A methionine on a helix of the target, the PhoU domain-containing protein from Polyangiaceae, lies where both helices of a 63-residue minibinder meet it. Every structure and every verdict on binding here comes from computation, not experiment.

Target: MSIRQRDYLLRMIDQLAHAIGRAMFARKAGNLEEAQQIVQETADGLLGPVRAMVEKVDASSAALLLGSHEKITAYALLVAEEAMIQEAAGEPRAKSSHRRALELHLESARLGKEVSEVALTSIEALHGKVDLERLAPRYREVLDRLPRPTPSDPDDGPG

Starting binder: DMIKNIRKVLKHVKEEIKENRKELKEMKKSGKASKEEIDDIKDKIKILADDYKILKRFLKELQ

Modelled complex:
Amino acid sequence: MSIRQRDYLLRMIDQLAHAIGRAMFARKAGNLEEAQQIVQETADGLLGPVRAMVEKVDASSAALLLGSHEKITAYALLVAEEAMIQEAAGEPRAKSSHRRALELHLESARLGKEVSEVALTSIEALHGKVDLERLAPRYREVLDRLPRPTPSDPDDGPG
Amino acid sequence: DMIKNIRKVLKHVKEEIKENRKELKEMKKSGKASKEEIDDIKDKIKILADDYKILKRFLKELQ
């Protein structure tokens, strides 16, 4: 990957992180329609014309359509936030959305040499949301090999 | 362009189906693979076949 392509992808991930943060804030404030609108607009920006296909195929084919582990991770983070919004709204589809976010992260991990701390943190949060016995064995193998995310340092440590 | 991207993905999916079918055949011949391993690869082949059909439909609609 060229230096120019890497810079472009990093800017895209920064913009996505801001959008996800806005969606999270809206969700926590109880503004679920606003949160969902932010997620949908962000998905359109990230995926463009391939969005319809990406949404209809398995995570493995979605990963191929997206083409880079950076885009796959970005989409996984977005699906994870959408799943949280659906859960807050009491929608049963939240369960499949959490699983899909985890699957997308694991597809990205298969392609990349390193898994970002943002992805590891998201994967850790998804452990509590996904029935791991329903996770395909091929994804379970990838999950078992991943490092745990680095704990955040507290501002005021105990003692 | 999008049509070229879909064709590239279709080619990869088709090759993955072929490779997984070959592996499944070898697993059955050897008798060493567990039932869970055989079921997983069968499931993967079905998922890929379904995705192939979906992507072919999208490609047809764009042409």

That methionine is the target's Met53. The binder's first helix covers it and neighbouring nonpolar residues, while the second runs from Met53 past Asp58 to Pro137 and Arg138. Each step changes the running best, initially the starting binder, and is compared with it. Changed residues always belong to the binder, and their contact partners to the target.

Problem 1. What do Val9Leu, Lys44Gln and Asp51Gln do together?

Solution. Predicted affinity decreases sharply, and no reliable pose emerges. Val9 had rested on Leu64 and Leu65, Lys44 on Arg138, and Asp51 had hydrogen-bonded to Ser61 and the Asp58 backbone. A longer glutamine may miss those bonds, but no change is isolated.

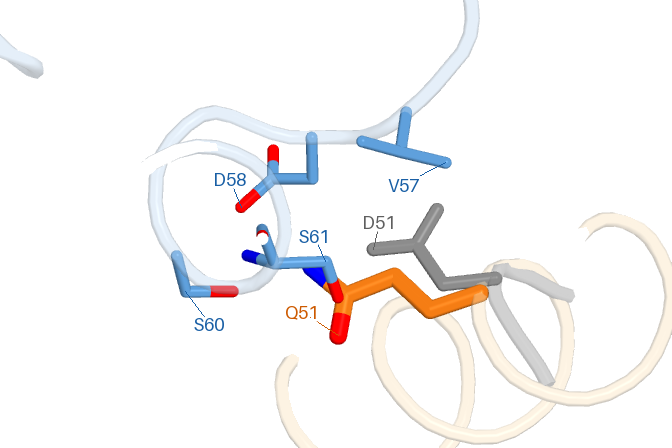
Asp51Gln overlaid on the earlier pose near target Asp58 and Ser61, with the old side chain gray, the new orange and the target blue. Each close-up shows one of several predicted models, with close polar atoms joined by dashes; the discussion ignores those that don't recur across predictions.

Problem 2. How does the binder fare with Asn5Ile, Val9Phe and Lys44Glu?

Solution. A large decrease in predicted affinity follows, with placement uncertain. Phenylalanine may crowd the space valine filled against Leu64 and Leu65, though the changes at 5 and 44 could also contribute.

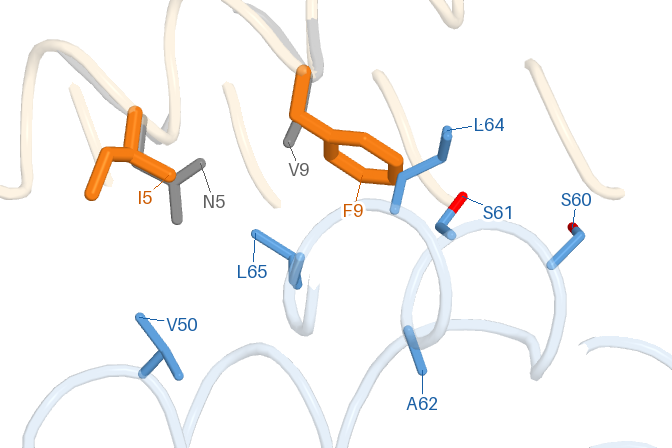
Val9Phe and Asn5Ile overlaid on the earlier pose near target Val50, Leu64 and Leu65.

Problem 3. What comes of Met2Lys, Glu36Lys and Asp51Gln?

Solution. Predicted affinity decreases steeply, without a credible pose. Glu36 had no lasting contact, so suspicion falls on altering Asp51 and on putting a charge where Met2 covered nonpolar Pro49, Val50 and Met53.

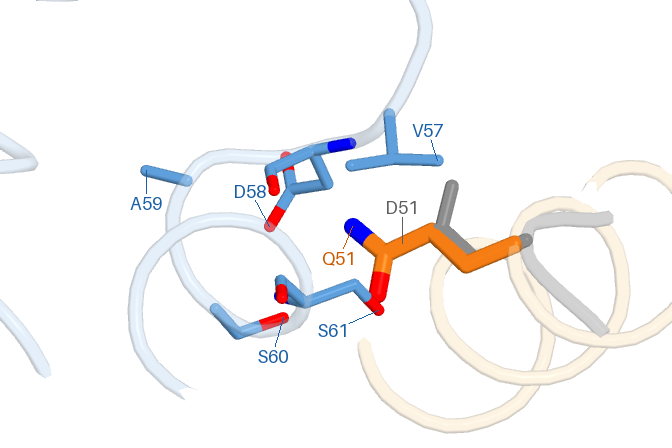
Asp51Gln overlaid on the earlier pose near target Val57, Asp58 and Ser61.

Problem 4. What is the effect of Ile6Glu, Asp40Tyr and Leu48Lys?

Solution. Predicted affinity decreases. Lys48 gains hydrogen bonds to Ser60 and Ser61, and Tyr40 trades a salt bridge with Arg138 for a hydrogen bond. Glu6, however, presses a charge against Val50, Met53 and Leu65, and binder Met2 loses Met53. Disturbing this oily patch plausibly outweighs the new bonds.

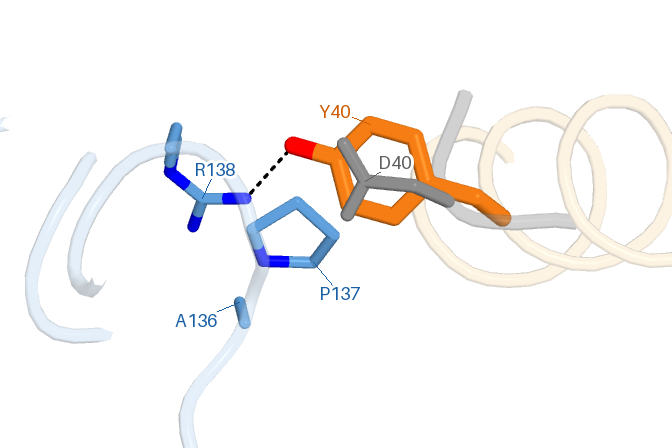
Asp40Tyr beside target Pro137 and Arg138.

Problem 5. Where do Ile47Val, Leu55Asp and Phe58Met lead?

Solution. They bring a large decrease in predicted affinity and an unresolved pose. Ile47 had touched Asp58, while Leu55 and Phe58 both lay on Met53. Burying aspartate in place of leucine is probably costly, and the other changes shrink nonpolar side chains.

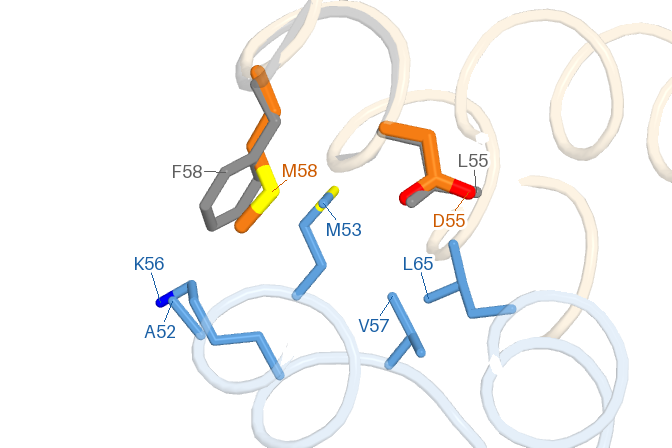
Phe58Met and Leu55Asp overlaid on the earlier pose near target Met53, Lys56 and Val57.

Problem 6. What happens with Asp40Asn, Leu48Gln and Asp51Arg?

Solution. Predicted affinity decreases greatly, and the binder has no dependable placement. Arginine might seem a match for the target's acidic Asp58, but it is poorly suited to replacing aspartate as a hydrogen-bond acceptor. The accompanying changes leave that explanation tentative.

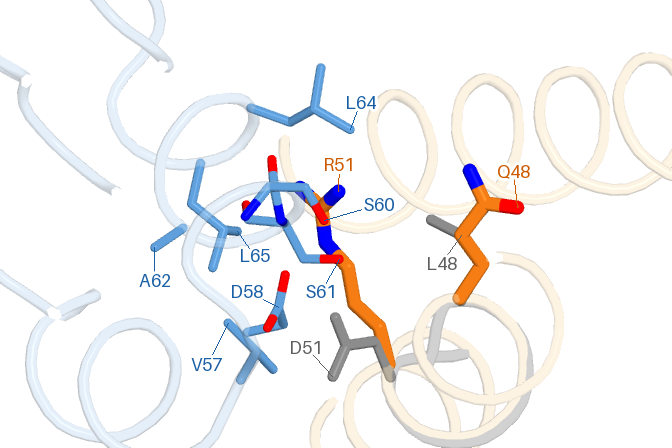
Asp51Arg and Leu48Gln overlaid on the earlier pose near target Asp58, Ser60 and Ser61.

Problem 7. How do Asp40Thr, Leu48Gln and Leu55Phe perform?

Solution. The pose becomes uncertain as predicted affinity decreases sharply. Phenylalanine is nonpolar but may be too bulky for leucine's place among Met53, Val57 and Leu65. Thr40 also gives up the charge that paired with Arg138.

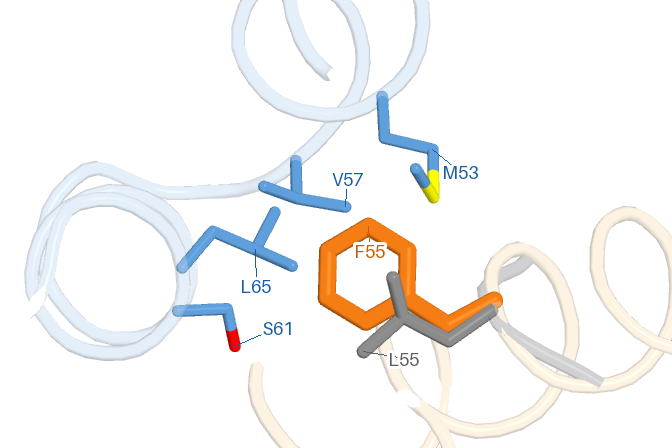
Leu55Phe overlaid on the earlier pose near target Met53, Val57 and Leu65.

Problem 8. What does Glu16Arg do alone?

Solution. Predicted affinity decreases by a wide margin. Arginine reaches Leu64, where glutamate had no steady partner, while the salt bridge from binder Asp40 to Arg138 disappears. These contacts do not readily explain so large a loss.

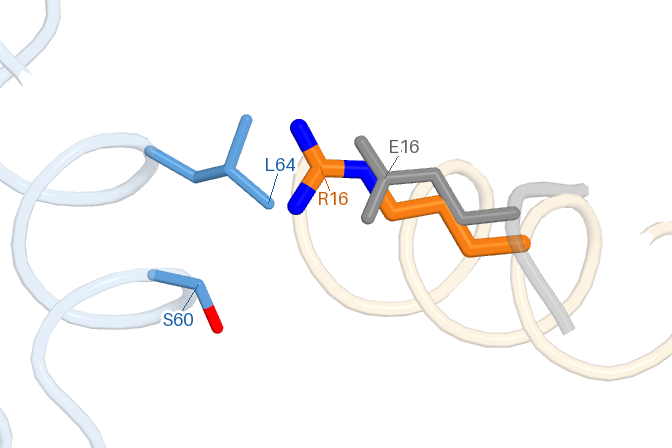
Glu16Arg beside target Ser60 and Leu64.

Problem 9. What follows from Met2Ile?

Solution. Predicted affinity is essentially unchanged, and Met2 stays. Isoleucine covers the same Pro49, Val50 and Met53, suggesting that either nonpolar shape serves.

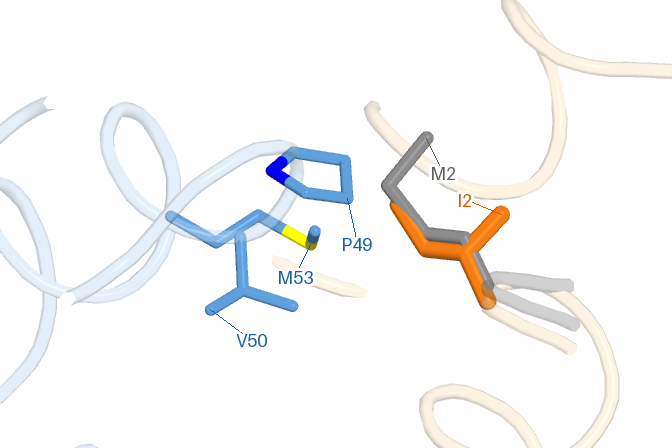
Met2Ile beside target Pro49, Val50 and Met53.

Problem 10. How do His12Thr, Glu16Arg and Lys53Ala fare together?

Solution. Predicted affinity increases, making this the running best. Thr12 settles against Leu64, which histidine only grazed. Arg16 joins it there despite nearing the positive Arg110, while binder position 53 remains out of contact. Fuller coverage of Leu64 may help, but Glu16Arg alone was unfavorable, so the credit belongs to the combination.

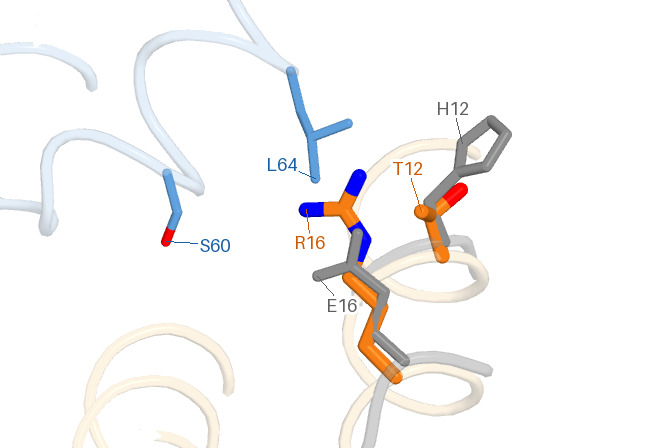
Glu16Arg and His12Thr beside target Ser60 and Leu64.

Problem 11. What is the result of Leu55His?

Solution. Predicted affinity decreases sharply, leaving no trustworthy pose. This change stands alone, so it shows that position 55 is sensitive. A flat, polar ring presumably fits poorly where leucine nestled against Met53, Val57 and Leu65.

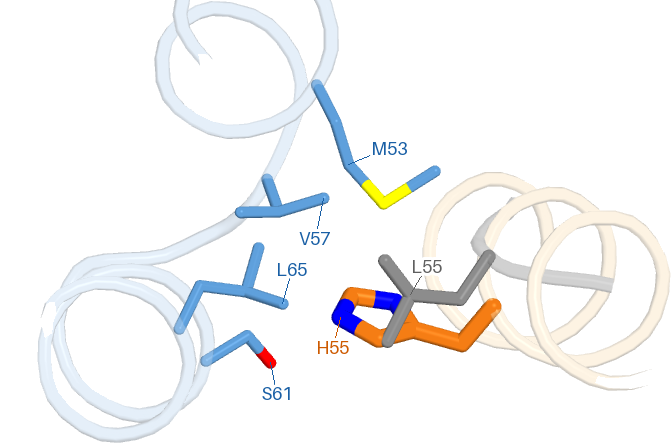
Leu55His beside target Met53, Val57 and Leu65.

Problem 12. What do Thr12Asp, Leu55Gln and Phe58His produce?

Solution. The decrease in predicted affinity is large, and the pose is unreliable. Each change brings more polarity to a nonpolar contact, at Leu64 or around Met53. The result agrees with a need for leucine at 55 without isolating it.

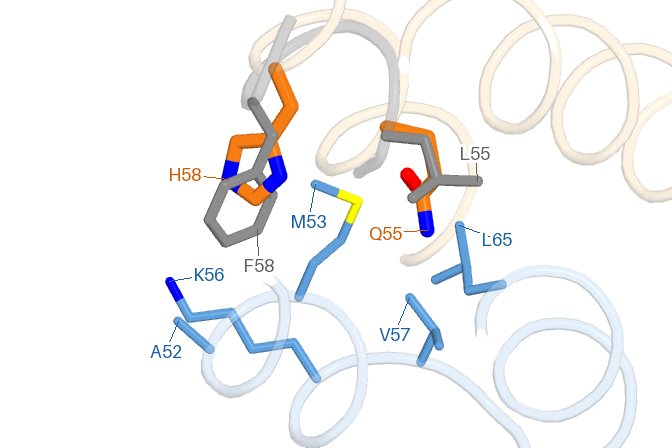
Leu55Gln and Phe58His beside target Ala52, Met53 and Val57.

Problem 13. How does Asp51Ile affect the design?

Solution. Predicted affinity decreases steeply, with no convincing pose. Isoleucine removes a negative charge near the target's Asp58, but its side chain cannot hydrogen-bond to that backbone or to Ser61. Taken with the glutamine and arginine variants, this suggests that a short acceptor matters more than relieving the repulsion.

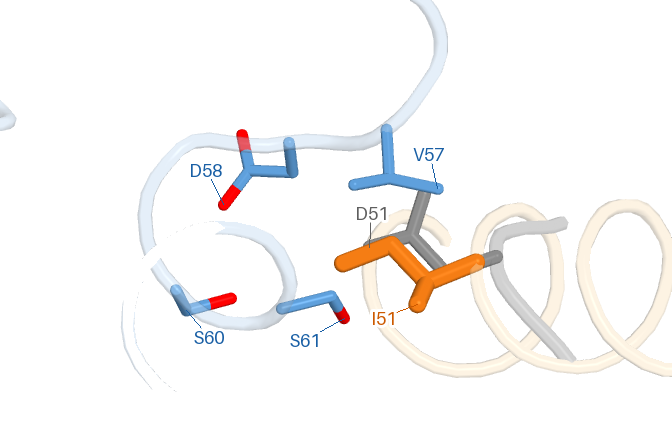
Asp51Ile overlaid on the earlier pose near target Val57, Asp58 and Ser61.

Problem 14. What does Asn5Leu bring?

Solution. Predicted affinity increases, and the change joins the running best. Asparagine merely brushed Leu65, whereas leucine packs against it, probably extending the buried nonpolar surface. Isoleucine at 5 appeared only alongside other changes, so the two cannot be compared fairly.

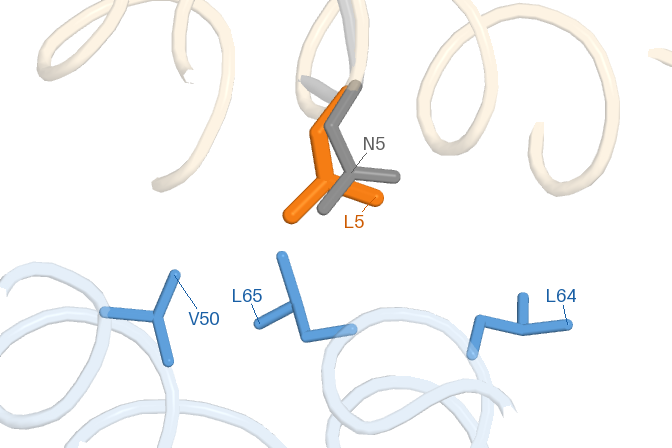
Asn5Leu beside target Val50, Leu64 and Leu65.

Problem 15. What happens with Asp1Ser?

Solution. Predicted affinity holds about level, and Asp1 is kept. Neither side chain at this chain end makes a lasting contact. Binder Lys44 comes near the similarly charged Arg138 without evident cost.

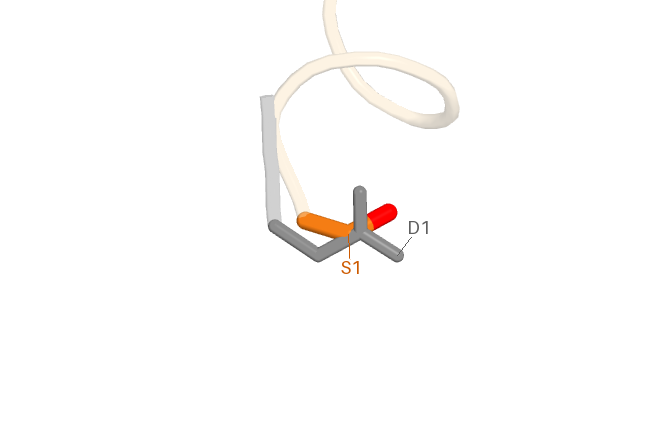
Asp1Ser, with no target residue close enough to draw.

Problem 16. What comes of Met2Ile, Ile6Leu and Asp50Asn?

Solution. There is little change in predicted affinity, so none is adopted. Ile2 and Leu6 preserve the nonpolar contacts around Met53, and binder position 50 has no steady partner. Leu5 loses its contact with Leu65, with no clear net penalty.

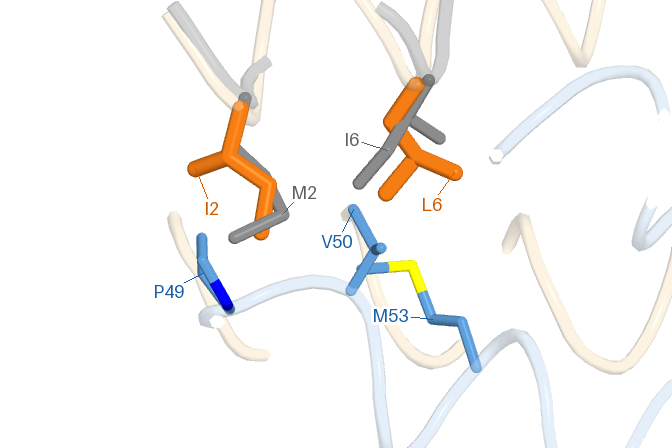
Met2Ile and Ile6Leu beside target Pro49, Val50 and Met53.

Problem 17. What is the effect of Asp40Val?

Solution. Predicted affinity stays about the same, and Asp40 remains. Both side chains lean on Pro137. The running best already lacks the salt bridge to Arg138, which may be why the charge is dispensable.

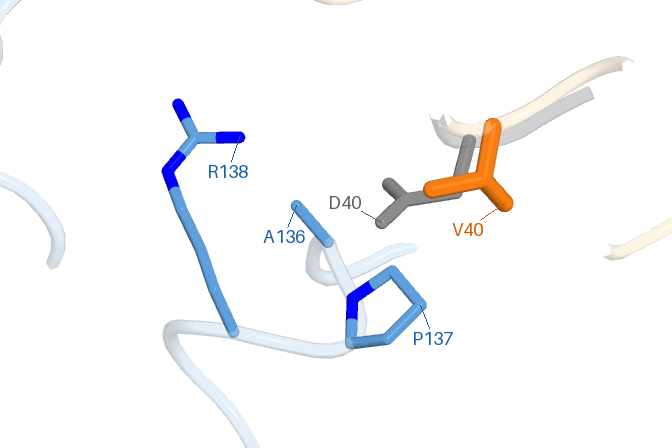
Asp40Val beside target Pro137 and Arg138.

The best design overall is that of step 14, carrying Asn5Leu, His12Thr, Glu16Arg and Lys53Ala. Its predicted affinity exceeds that of the starting binder, and its interface is modelled with confidence.

Final binder: DMIKLIRKVLKTVKERIKENRKELKEMKKSGKASKEEIDDIKDKIKILADDYAILKRFLKELQ

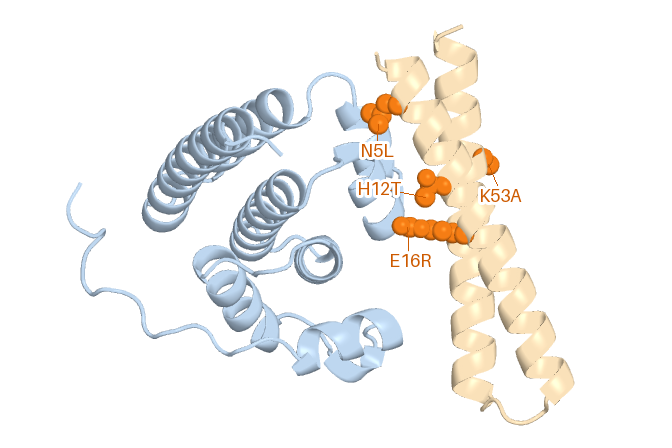
The final complex, with the target pale blue, the binder pale orange and side chains that differ from the start as orange spheres.

Against this target, the predictions favor nonpolar coverage of Met53, Val57, Leu64 and Leu65, with a precise polar contact alongside. The clearest preferences are on the binder's second helix: leucine at 55, and aspartate at 51 to hydrogen-bond with the target's Ser61 and Asp58 backbone. On the first helix they favor leucine at 5, methionine or isoleucine at 2, and isoleucine or leucine at 6. Binder Thr12 and Arg16 are supported only as a set with Ala53, and Val9 and Phe58 are sensible to keep, though neither is tested alone. Positions 1 and 40 tolerate some change. The predictions argue against putting charged or polar groups into the patch around Met53, adding bulk at 9 or 55, and sacrificing the hydrogen bonds of Asp51 to relieve a nearby like charge.